Scientist: The site on this SnoaL-like protein from Chloroflexota is mostly helical, with acidic and basic side chains beside hydrophobic ones. How does an antibody Fv cover the greasy patches without leaving buried charges unpaired?

The target: MHSSHDLIERFWQTMSERRFEDLAVFLHDDFTCEWPQTRERIRGKENYIAVNANYPGEWTITIHRILASENEAVTLCTMAFQGQQETAISFFELRDSLIVKEVDYWPEPYTAPDWRAQWVEIMK

The starting design: VH: QVQLVQSGAEVKKPGSSVKVSCKASGGDFDELIFSWVRQAPGQGLEWMGGIYVFLDKPNYAQKFQGRVTITADESSAYMELSSLRSEDTAVYYCATKEWKDSASGKEYWGQGTLVTVSS VL: DIQMTQSPSTLSASVGDRVTITCRASQNVVYLLAWYQQKPGKAPNLLIYKASNLQTGVPSRFSGSGSGTEFTLTISSLQPDDLATYYCQQRFGLKTFGQGTKVEVK

Folding the sequences together gives this model.
């Protein structure tokens, strides 16, 4: 039996290659996906696949970090298309060695404020 | 290249079970996604279920839920159908694709296994 | 389960004819649809995946189109080698095949 880390890695690889017909094998029958920033919830594997298969553009997903325990995981990914990038932070719950819940956040970059400039440096 | 070789034809009585094997060679077995498809004489194709070896989690068509069990070991996939009836007489195929190559559409099919259910 | 309905069930056409087979899904399957060819006594052979992508080695006279609930397989110029039964298969949910279309060459 493969680890939760390996399962999540394969899930993102399947997504990155837009192999949407293969996504369902990773997902529990009770699967939901939540997007708190828009207050949306996707119920079930079929709706999740439909949303992702209809997403515009051919995004490449780079996995920067996977932190996993037996029944939970968090990932940091970058999604890139034609010079544009989005950061995704995703939380996963596992049940029966399948993904039963996903929660996604897409933080936006913003300009560093001047008030603390004397105590920080700007990363390259 | 993956090659699939299925077990030989079987004659079974109603109410019994059959287990068909599908031995894979020539690929990375852990990467294979298997499907089982049957075809009754003169009839169309019917998807029964499948398994992704990496996850070791089968899924089943609703019609066969409760009667079919799909498993895999180190080199073979298996399909077991229980409570056999005469309408289960069919050729049973295994088919597979490599998970990493699924975008290319490459599929590999076994030769088929005739299962005859007669009293 | 998602039902797939093909039409026609049987067709006869002459060499060189344009042949069209349609497939209707009972619910939206996006573009997650495959077409298979099966010759008598043989295992099925994948022709088209994702509604319109030709499998490697499939002649260019075959093409697929459609999305959602309506899909079409077209053979632009029928050849004797195309004598077969053709099946659609949706791959959006638990996979299901259409009932098949038998193509006969006159």
């Amino acid at each position: 039996m493969h680890s939760s880390h390996d399962l999540i890695e394969r899930f993102w690889q399947t997504m990155s290659e837009r192999r949407f017909e293969d996504l369902a094998v990773f997902l529990h029958d009770d699967f939901t996906c939540e997007w708190p920033q828009t207050r949306e919830r996707i119920r079930g594997k079929e709706n999740y696949i439909a949303v992702n298969a209809n997403y515009p553009g051919e995004w490449t997903i780079t996995i920067h970090r996977i932190l996993a325990s037996e029944n939970e995981a968090v990932t940091l990914c970058t999604m890139a298309f034609q010079g544009q990038q989005e950061t995704a932070i995703s939380f996963f719950e596992l049940r029966d060695s399948l993904i039963v819940k996903e929660v996604d956040y897409w933080p936006e970059p913003y300009t560093a404020p001047d008030w603390r400039a004397q105590w920080v440096e700007i990363m390259k | 290249q993956v090659q699939l070789v299925q077990s030989g034809a079987e004659v079974k009585k109603p109410g019994s079970s059959v287990k068909v094997s599908c031995k894979a060679s020539g690929g990375d077995f852990d990467e294979l996604i298997f499907s089982w498809v049957r075809q009754a004489p003169g009839q169309g194709l019917e998807w029964m279920g499948g398994i992704y070896v990496f996850l070791d989690k089968p899924n089943y068509a609703q019609k066969f839920q409760g009667r079919v069990t799909i498993t895999a070991d180190e080199s073979s996939a298996y399909m077991e159908l229980s409570s056999l009836r005469s309408e289960d007489t069919a050729v049973y195929y295994c088919a597979t694709k490599e998970w990493k190559d699924s975008a290319s559409g490459k599929e590999y099919w076994g030769q088929g296994t005739l299962v005859t259910v007669s009293s | 389960d998602i039902q797939m309905t093909q039409s026609p069930s049987t067709l006869s056409a002459s060499v060189g004819d344009r042949v069209t087979i349609t497939c209707r899904a009972s619910q939206n399957v996006v573009y997650l649809l495959a077409w298979y060819q099966q010759k008598p006594g043989k295992a099925p052979n994948l022709l088209i995946y994702k509604a319109s992508n030709l499998q490697t080695g499939v002649p260019s006279r075959f093409s697929g189109s459609g999305s959602g609930t309506e899909f079409t397989l077209t053979i632009s110029s029928l050849q004797p080698d195309d004598l077969a039964t053709y099946y659609c298969q949706q791959r959006f949910g638990l996979k299901t095949f259409g009932q098949g279309t038998k193509v006969e060459v006159k």

Colleague: Every structure and outcome we discuss is a computed prediction, and none is a measurement. Numbering is sequential along each chain. Binder residues carry VH or VL, and all others are the target's.

At the start, CDR-H2 covers Leu7, Val25 and Phe26, while VH Glu31 pairs with Arg10. VH Lys97 and VL Arg91 meet the acidic patch of Glu21 and Asp22, and the VL loops lie along the helix bearing Ala50.

Scientist: The first step puts arginine in place of VH Tyr52, leucine in place of VH Phe54, glycine in place of VH Ala103 and leucine in place of VL Phe92. The tyrosine hydrogen-bonds to Arg10 and touches Val25 and Phe26. VH Phe54 contacts His2, Asp6, Leu7 and Arg10, the alanine grazes Arg19, and VL Phe92 covers Glu46, Ile49 and Ala50. Is weaker binding expected?

Colleague: Yes, weaker binding is predicted. The arginine keeps only Val25, VH Leu54 keeps His2 and Arg10, and the glycine has no stable contact. VL Leu92 retains its neighbours. Lost aromatic packing in CDR-H2 may contribute, but this step cannot separate the mutations. The start remains the parent, our best design so far.

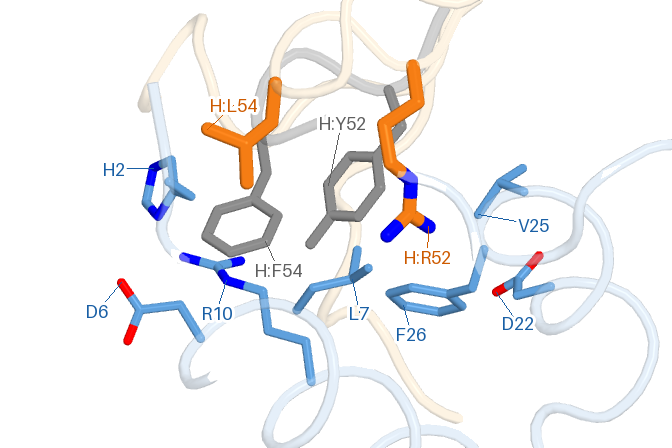
Arginine in place of VH Tyr52 and leucine in place of VH Phe54, with old side chains gray, new ones orange, and target residues including Arg10, Val25 and Phe26 blue. Here and below, any dashes link polar atoms that lie close in one sampled model; the text follows the consensus of the predictions, so the two can differ.

Scientist: VH Lys57, in CDR-H2, hydrogen-bonds to the Asp96 backbone and rests against Leu98. Would leucine in its place be a gain or a loss?

Colleague: A predicted loss. Leucine keeps Leu98 but cannot make the hydrogen bond. Near an aspartate, a long, positively charged side chain may be the better match.

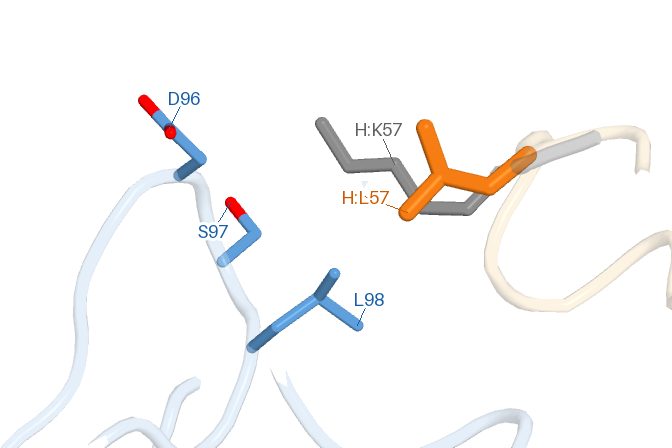
Leucine in place of VH Lys57, with target Asp96, Ser97 and Leu98.

Scientist: VL Tyr31, in CDR-L1, lies against Ala53. Predict the consequence of asparagine in its place.

Colleague: Probably weaker engagement. Asparagine makes no lasting target contact, though that alone need not explain the predicted decline.

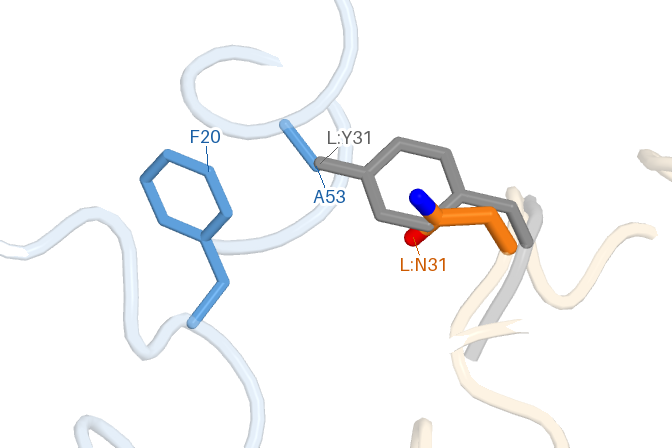
Asparagine in place of VL Tyr31, with target Phe20 and Ala53.

Scientist: Now take leucine in place of VH Phe54 alone, removing the ring that meets His2, Asp6, Leu7 and Arg10. True or false: predicted binding weakens.

Colleague: True, it is predicted to weaken. Leucine holds only Arg10, and neighbouring VH Leu55 loses Leu7. The smaller side chain seems to give up packing without offering a polar interaction in return.

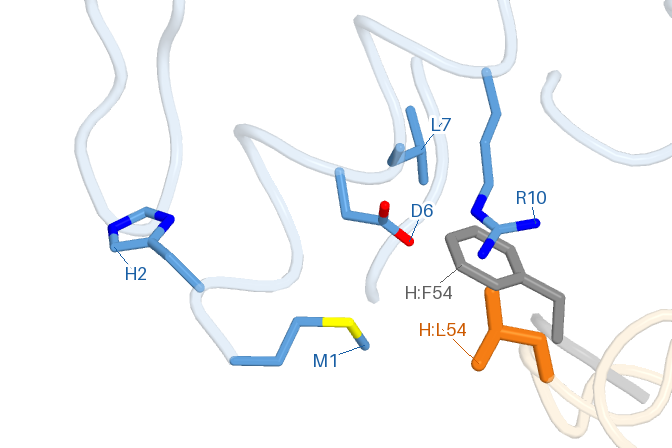
Leucine in place of VH Phe54, with target His2, Asp6, Leu7 and Arg10.

Scientist: VH Lys100, in CDR-H3, only brushes Glu17 and Arg19. Valine in its place: keep or toss?

Colleague: Either. Predicted binding is about the same, so the parent stays. Valine grazes Arg19, while VH Trp99 trades Gln13 for Asp22, Val25 and Phe26. The lysine apparently contributes little.

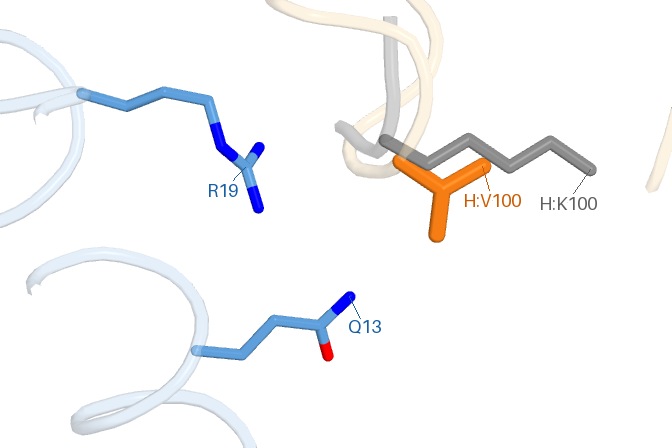
Valine in place of VH Lys100, with target Gln13 and Arg19.

Scientist: VL Leu32, in CDR-L1, lightly touches Glu21 and Ile49. With lysine in its place, is the design expected to keep, gain or lose binding?

Colleague: It is expected to lose binding, by a large margin. No reliable bound arrangement emerges, so there are no new contacts to interpret. One possibility is that lysine must shed water here without forming a good salt bridge, despite the nearby glutamate.

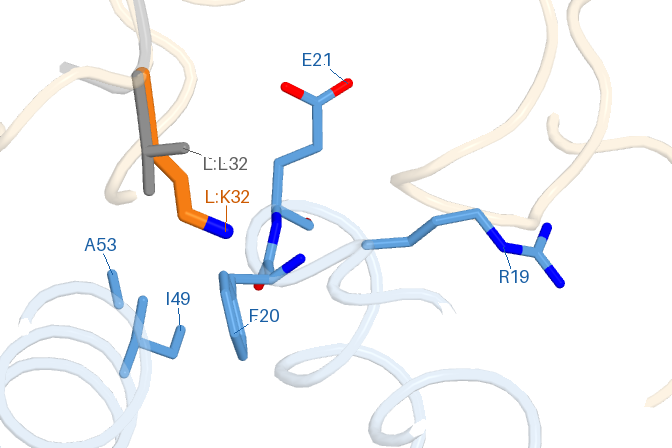
Lysine in place of VL Leu32, overlaid on the parent's pose, with target Phe20, Glu21 and Ile49.

Scientist: Next come lysine in place of VH Leu55, tyrosine in place of VH Asp101, asparagine in place of VL Tyr31 and methionine in place of VL Leu32. VH Leu55 sits against Leu7, Val25 and Phe26, and the aspartate skims Arg19. VL Tyr31 meets Ala53, and VL Leu32 brushes Glu21 and Ile49. Is this variant expected to bind less well than the parent?

Colleague: Yes, weaker binding is predicted. The lysine keeps Leu7 but leaves Val25 and Phe26 for Leu98 and a hydrogen bond to the Ser97 backbone. Methionine settles against Phe20, Glu21 and Ile49, while the new tyrosine and asparagine find no stable partners. The asparagine is already unfavorable alone, and uncovering the hydrophobic patch may also cost something.

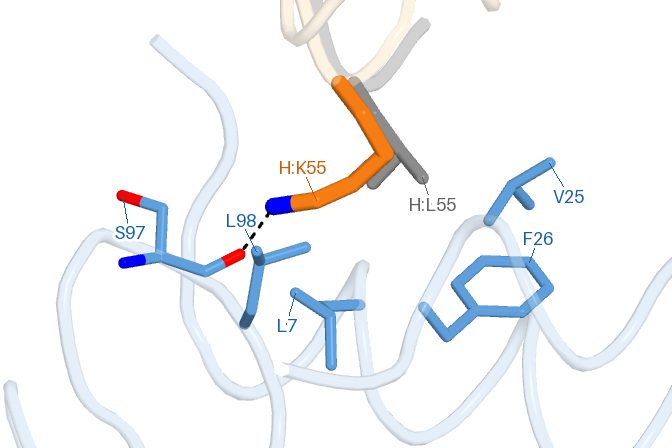
Lysine in place of VH Leu55, with target Leu7, Val25, Phe26, Ser97 and Leu98.

Scientist: Back to the ring against Ala53: would aspartate in place of VL Tyr31 be a gain or a loss?

Colleague: Neither, by prediction, and the parent stays. The Ala53 contact goes, as do VL Val30's contact with Ala50 and VL Lys50's hydrogen bond to Arg18. The contacts do not explain why aspartate is tolerated when asparagine is not.

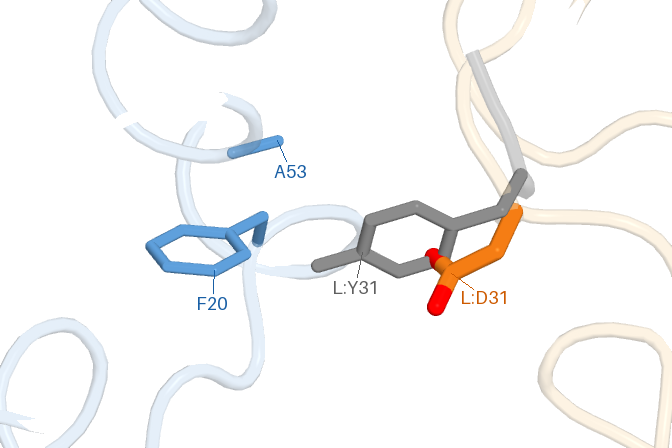
Aspartate in place of VL Tyr31, with target Phe20 and Ala53.

Scientist: VL Lys95, in CDR-L3, has no consistent contact with the target. Predict the consequence of arginine in its place.

Colleague: Stronger engagement is predicted, and this becomes the parent. Arginine hydrogen-bonds to the Glu21 backbone and forms a salt bridge with Asp22. The charge is unchanged, so the benefit likely comes from its longer reach and its guanidinium group, which can donate several hydrogen bonds at once.

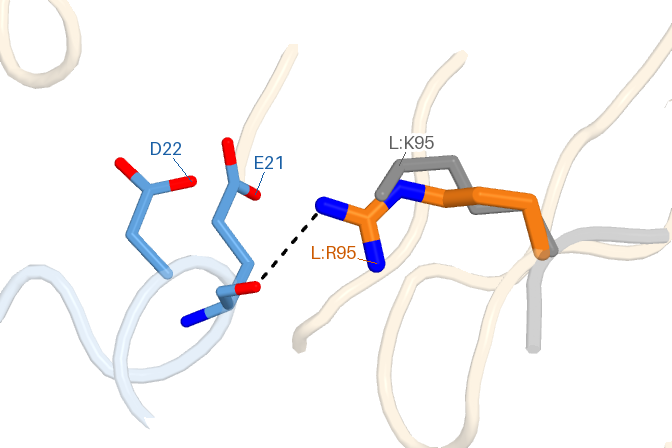
Arginine in place of VL Lys95, with target Glu21 and Asp22.

Scientist: This step puts glycine in place of VH Asp30, tyrosine in place of both VH Phe54 and VH Trp99, and serine in place of VL Leu32. The aspartate hydrogen-bonds to His2, and the phenylalanine covers His2, Asp6, Leu7 and Arg10. The tryptophan touches Arg10 and Gln13 and hydrogen-bonds to Thr14 and Arg19, while the leucine now rests on Phe20 and Glu21. True or false: modelled binding weakens.

Colleague: True, in the prediction. Glycine loses His2, serine only grazes Glu21, and VL Arg95 loses its salt bridge. VH Tyr54 hydrogen-bonds to Asp6, and VH Tyr99 to Arg10, Thr14 and Arg19. Those bonds seem not to repay the losses, though no single mutation can be blamed.

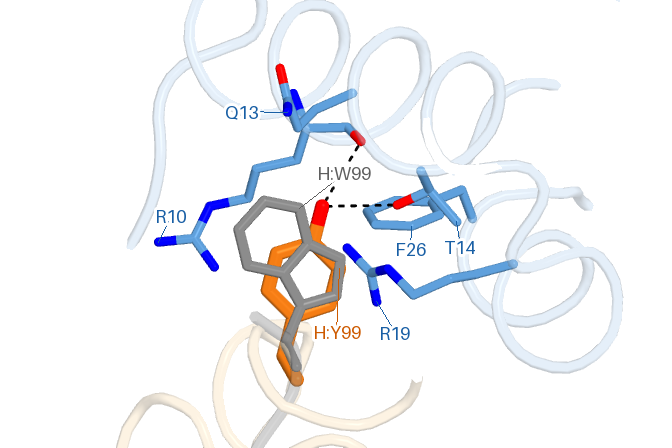
Tyrosine in place of VH Trp99, with target Arg10, Thr14, Arg19 and Phe26.

Scientist: VH Ser102, in CDR-H3, hydrogen-bonds to Arg19 and Asp22. Asparagine in its place: keep or toss?

Colleague: Either. Modelled binding hardly shifts, and serine stays. Asparagine merely brushes Arg19, and VH Lys97 loses its salt bridge to Glu21. These polar links may be worth little more than the bonds to water that replace them.

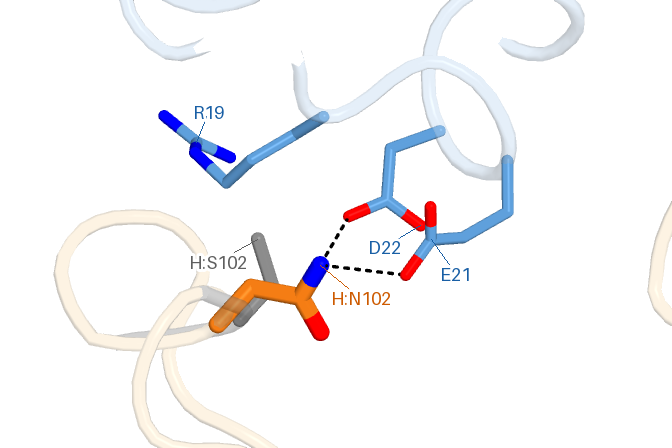
Asparagine in place of VH Ser102, with target Arg19, Glu21 and Asp22.

Scientist: VL Val30, in CDR-L1, nestles against Ala50 and Ala53. With phenylalanine in its place, is the design expected to keep, gain or lose binding?

Colleague: It is expected to lose binding. The ring keeps Ala50 but trades Ala53 for Asn54. Compact valine probably fits this alanine-lined helix face better.

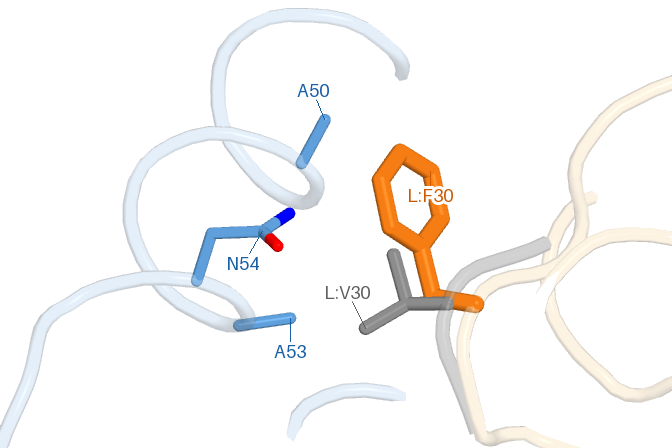
Phenylalanine in place of VL Val30, with target Ala50, Ala53 and Asn54.

Scientist: In this parent, VH Lys100 just skims Arg19. Is weaker binding expected with glutamate in its place?

Colleague: No, better binding is predicted, and the mutation is carried forward. Glutamate also only skims Arg19, while VH Trp99 gains packing against Thr14 and VH Tyr52 loses Phe26. Since neutral valine makes little difference, longer-range attraction to Arg19 is plausible, though no salt bridge appears.

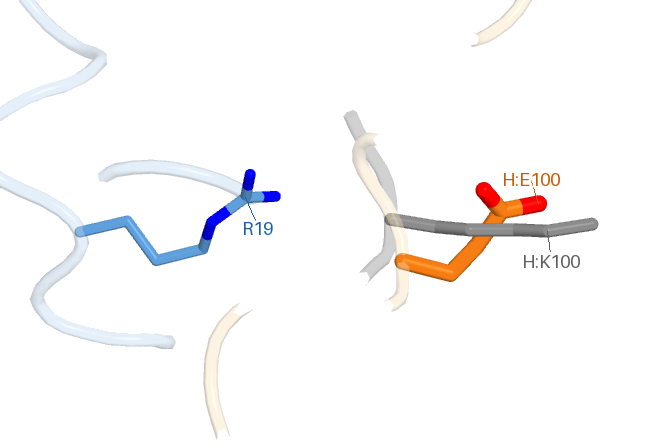
Glutamate in place of VH Lys100, with target Arg19.

Scientist: Now consider serine in place of VH Asp30, arginine in place of both VH Lys57 and VH Lys97, and serine in place of VL Gly93. The aspartate hydrogen-bonds to His2, VH Lys57 meets Asp96 and Leu98, VH Lys97 pairs with Glu21 and Asp22, and the glycine grazes Ala24 and Ile49. A gain or a loss?

Colleague: A predicted gain, so all four enter the parent. VL Ser93 hydrogen-bonds to Glu46, and VH Arg57 lies against Val25 and Leu98 without the Asp96 bond. VH Arg97 pairs with Asp22 alone, VH Ser30 lets go of His2, and VH Tyr52 moves its hydrogen bond from Arg10 to Asp22. The new contacts may outweigh the lost ones, but the credit belongs to the group.

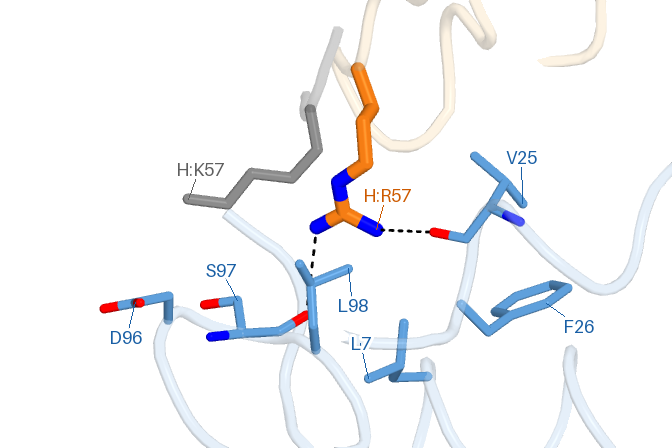
Arginine in place of VH Lys57, with target Val25, Asp96 and Leu98.

Scientist: VH Trp99, in CDR-H3, now rests on Thr14 and Phe26, with its backbone hydrogen-bonded to Arg19. Predict the consequence of arginine in its place.

Colleague: Weaker engagement is expected. Arginine keeps the backbone bond and adds a hydrogen bond to Gln13, but leaves Thr14 and Phe26 and sits against Arg10. Charge repulsion and lost ring packing are the likely costs.

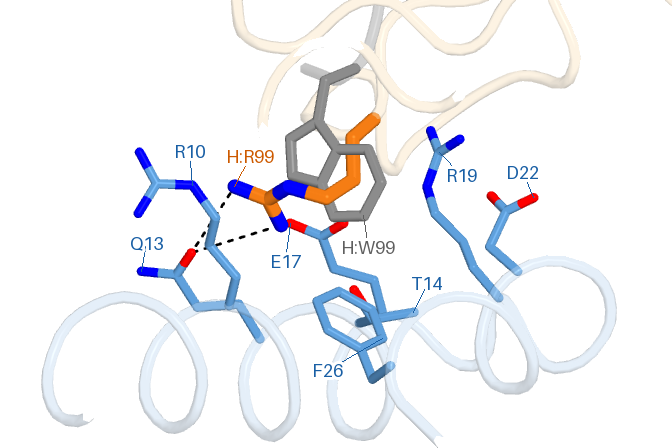
Arginine in place of VH Trp99, with target Arg10, Gln13, Thr14 and Phe26.

Scientist: VH Phe54 now leans on Arg10, and its backbone hydrogen-bonds to His2. True or false: glutamate in its place weakens predicted binding.

Colleague: False; predicted binding barely shifts, and the parent stays. Glutamate forms a salt bridge with Arg10, which may make up for the lost ring in a way leucine cannot, although those two mutations are made in different parents.

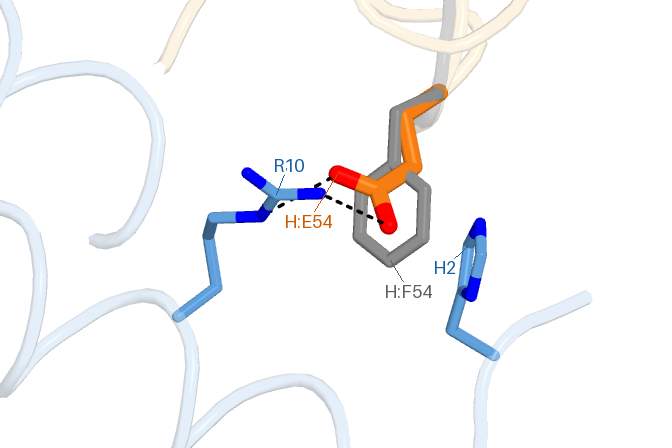
Glutamate in place of VH Phe54, with target His2 and Arg10.

Scientist: Which design comes out best overall?

Colleague: The one combining VH Ser30, VH Arg57, VH Arg97 and VH Glu100 with VL Ser93 and VL Arg95. It is predicted to bind far better than the start, with a confidently modelled interface.

Its sequence: VH: QVQLVQSGAEVKKPGSSVKVSCKASGGDFSELIFSWVRQAPGQGLEWMGGIYVFLDRPNYAQKFQGRVTITADESSAYMELSSLRSEDTAVYYCATREWEDSASGKEYWGQGTLVTVSS VL: DIQMTQSPSTLSASVGDRVTITCRASQNVVYLLAWYQQKPGKAPNLLIYKASNLQTGVPSRFSGSGSGTEFTLTISSLQPDDLATYYCQQRFSLRTFGQGTKVEVK

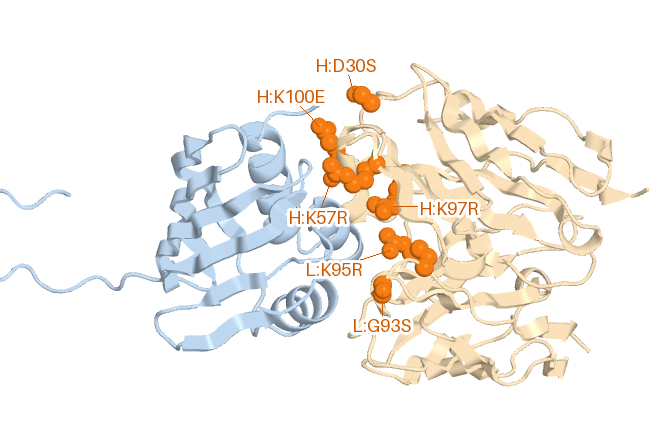
The whole final complex, with the target pale blue, the binder pale orange, and side chains that differ from the start as orange spheres.

Scientist: So what does this target want from a binder?

Colleague: The predictions favor arginines facing Glu21 and Asp22: VL Arg91, VH Arg97 and VL Arg95, with only the last supported by a single mutation. Near the target's Arg10 and Arg19, they favor acids, as at VH Glu31 and VH Glu100.

VH Tyr52, VH Leu55, VH Arg57 and VH Trp99 cover the patch around Val25 and Phe26 with rings and aliphatic carbon. Against Arg10, either VH Phe54 or a glutamate serves. Along the helix bearing Ala50, compact VL Val30 and VL Phe92 provide packing, and VL Ser93 adds a hydrogen bond to Glu46.

The predictions disfavor lysine in place of VL Leu32 most strongly. They also argue against arginine in place of VH Trp99, leucine in place of VH Phe54 or VH Lys57, phenylalanine in place of VL Val30, and asparagine in place of VL Tyr31.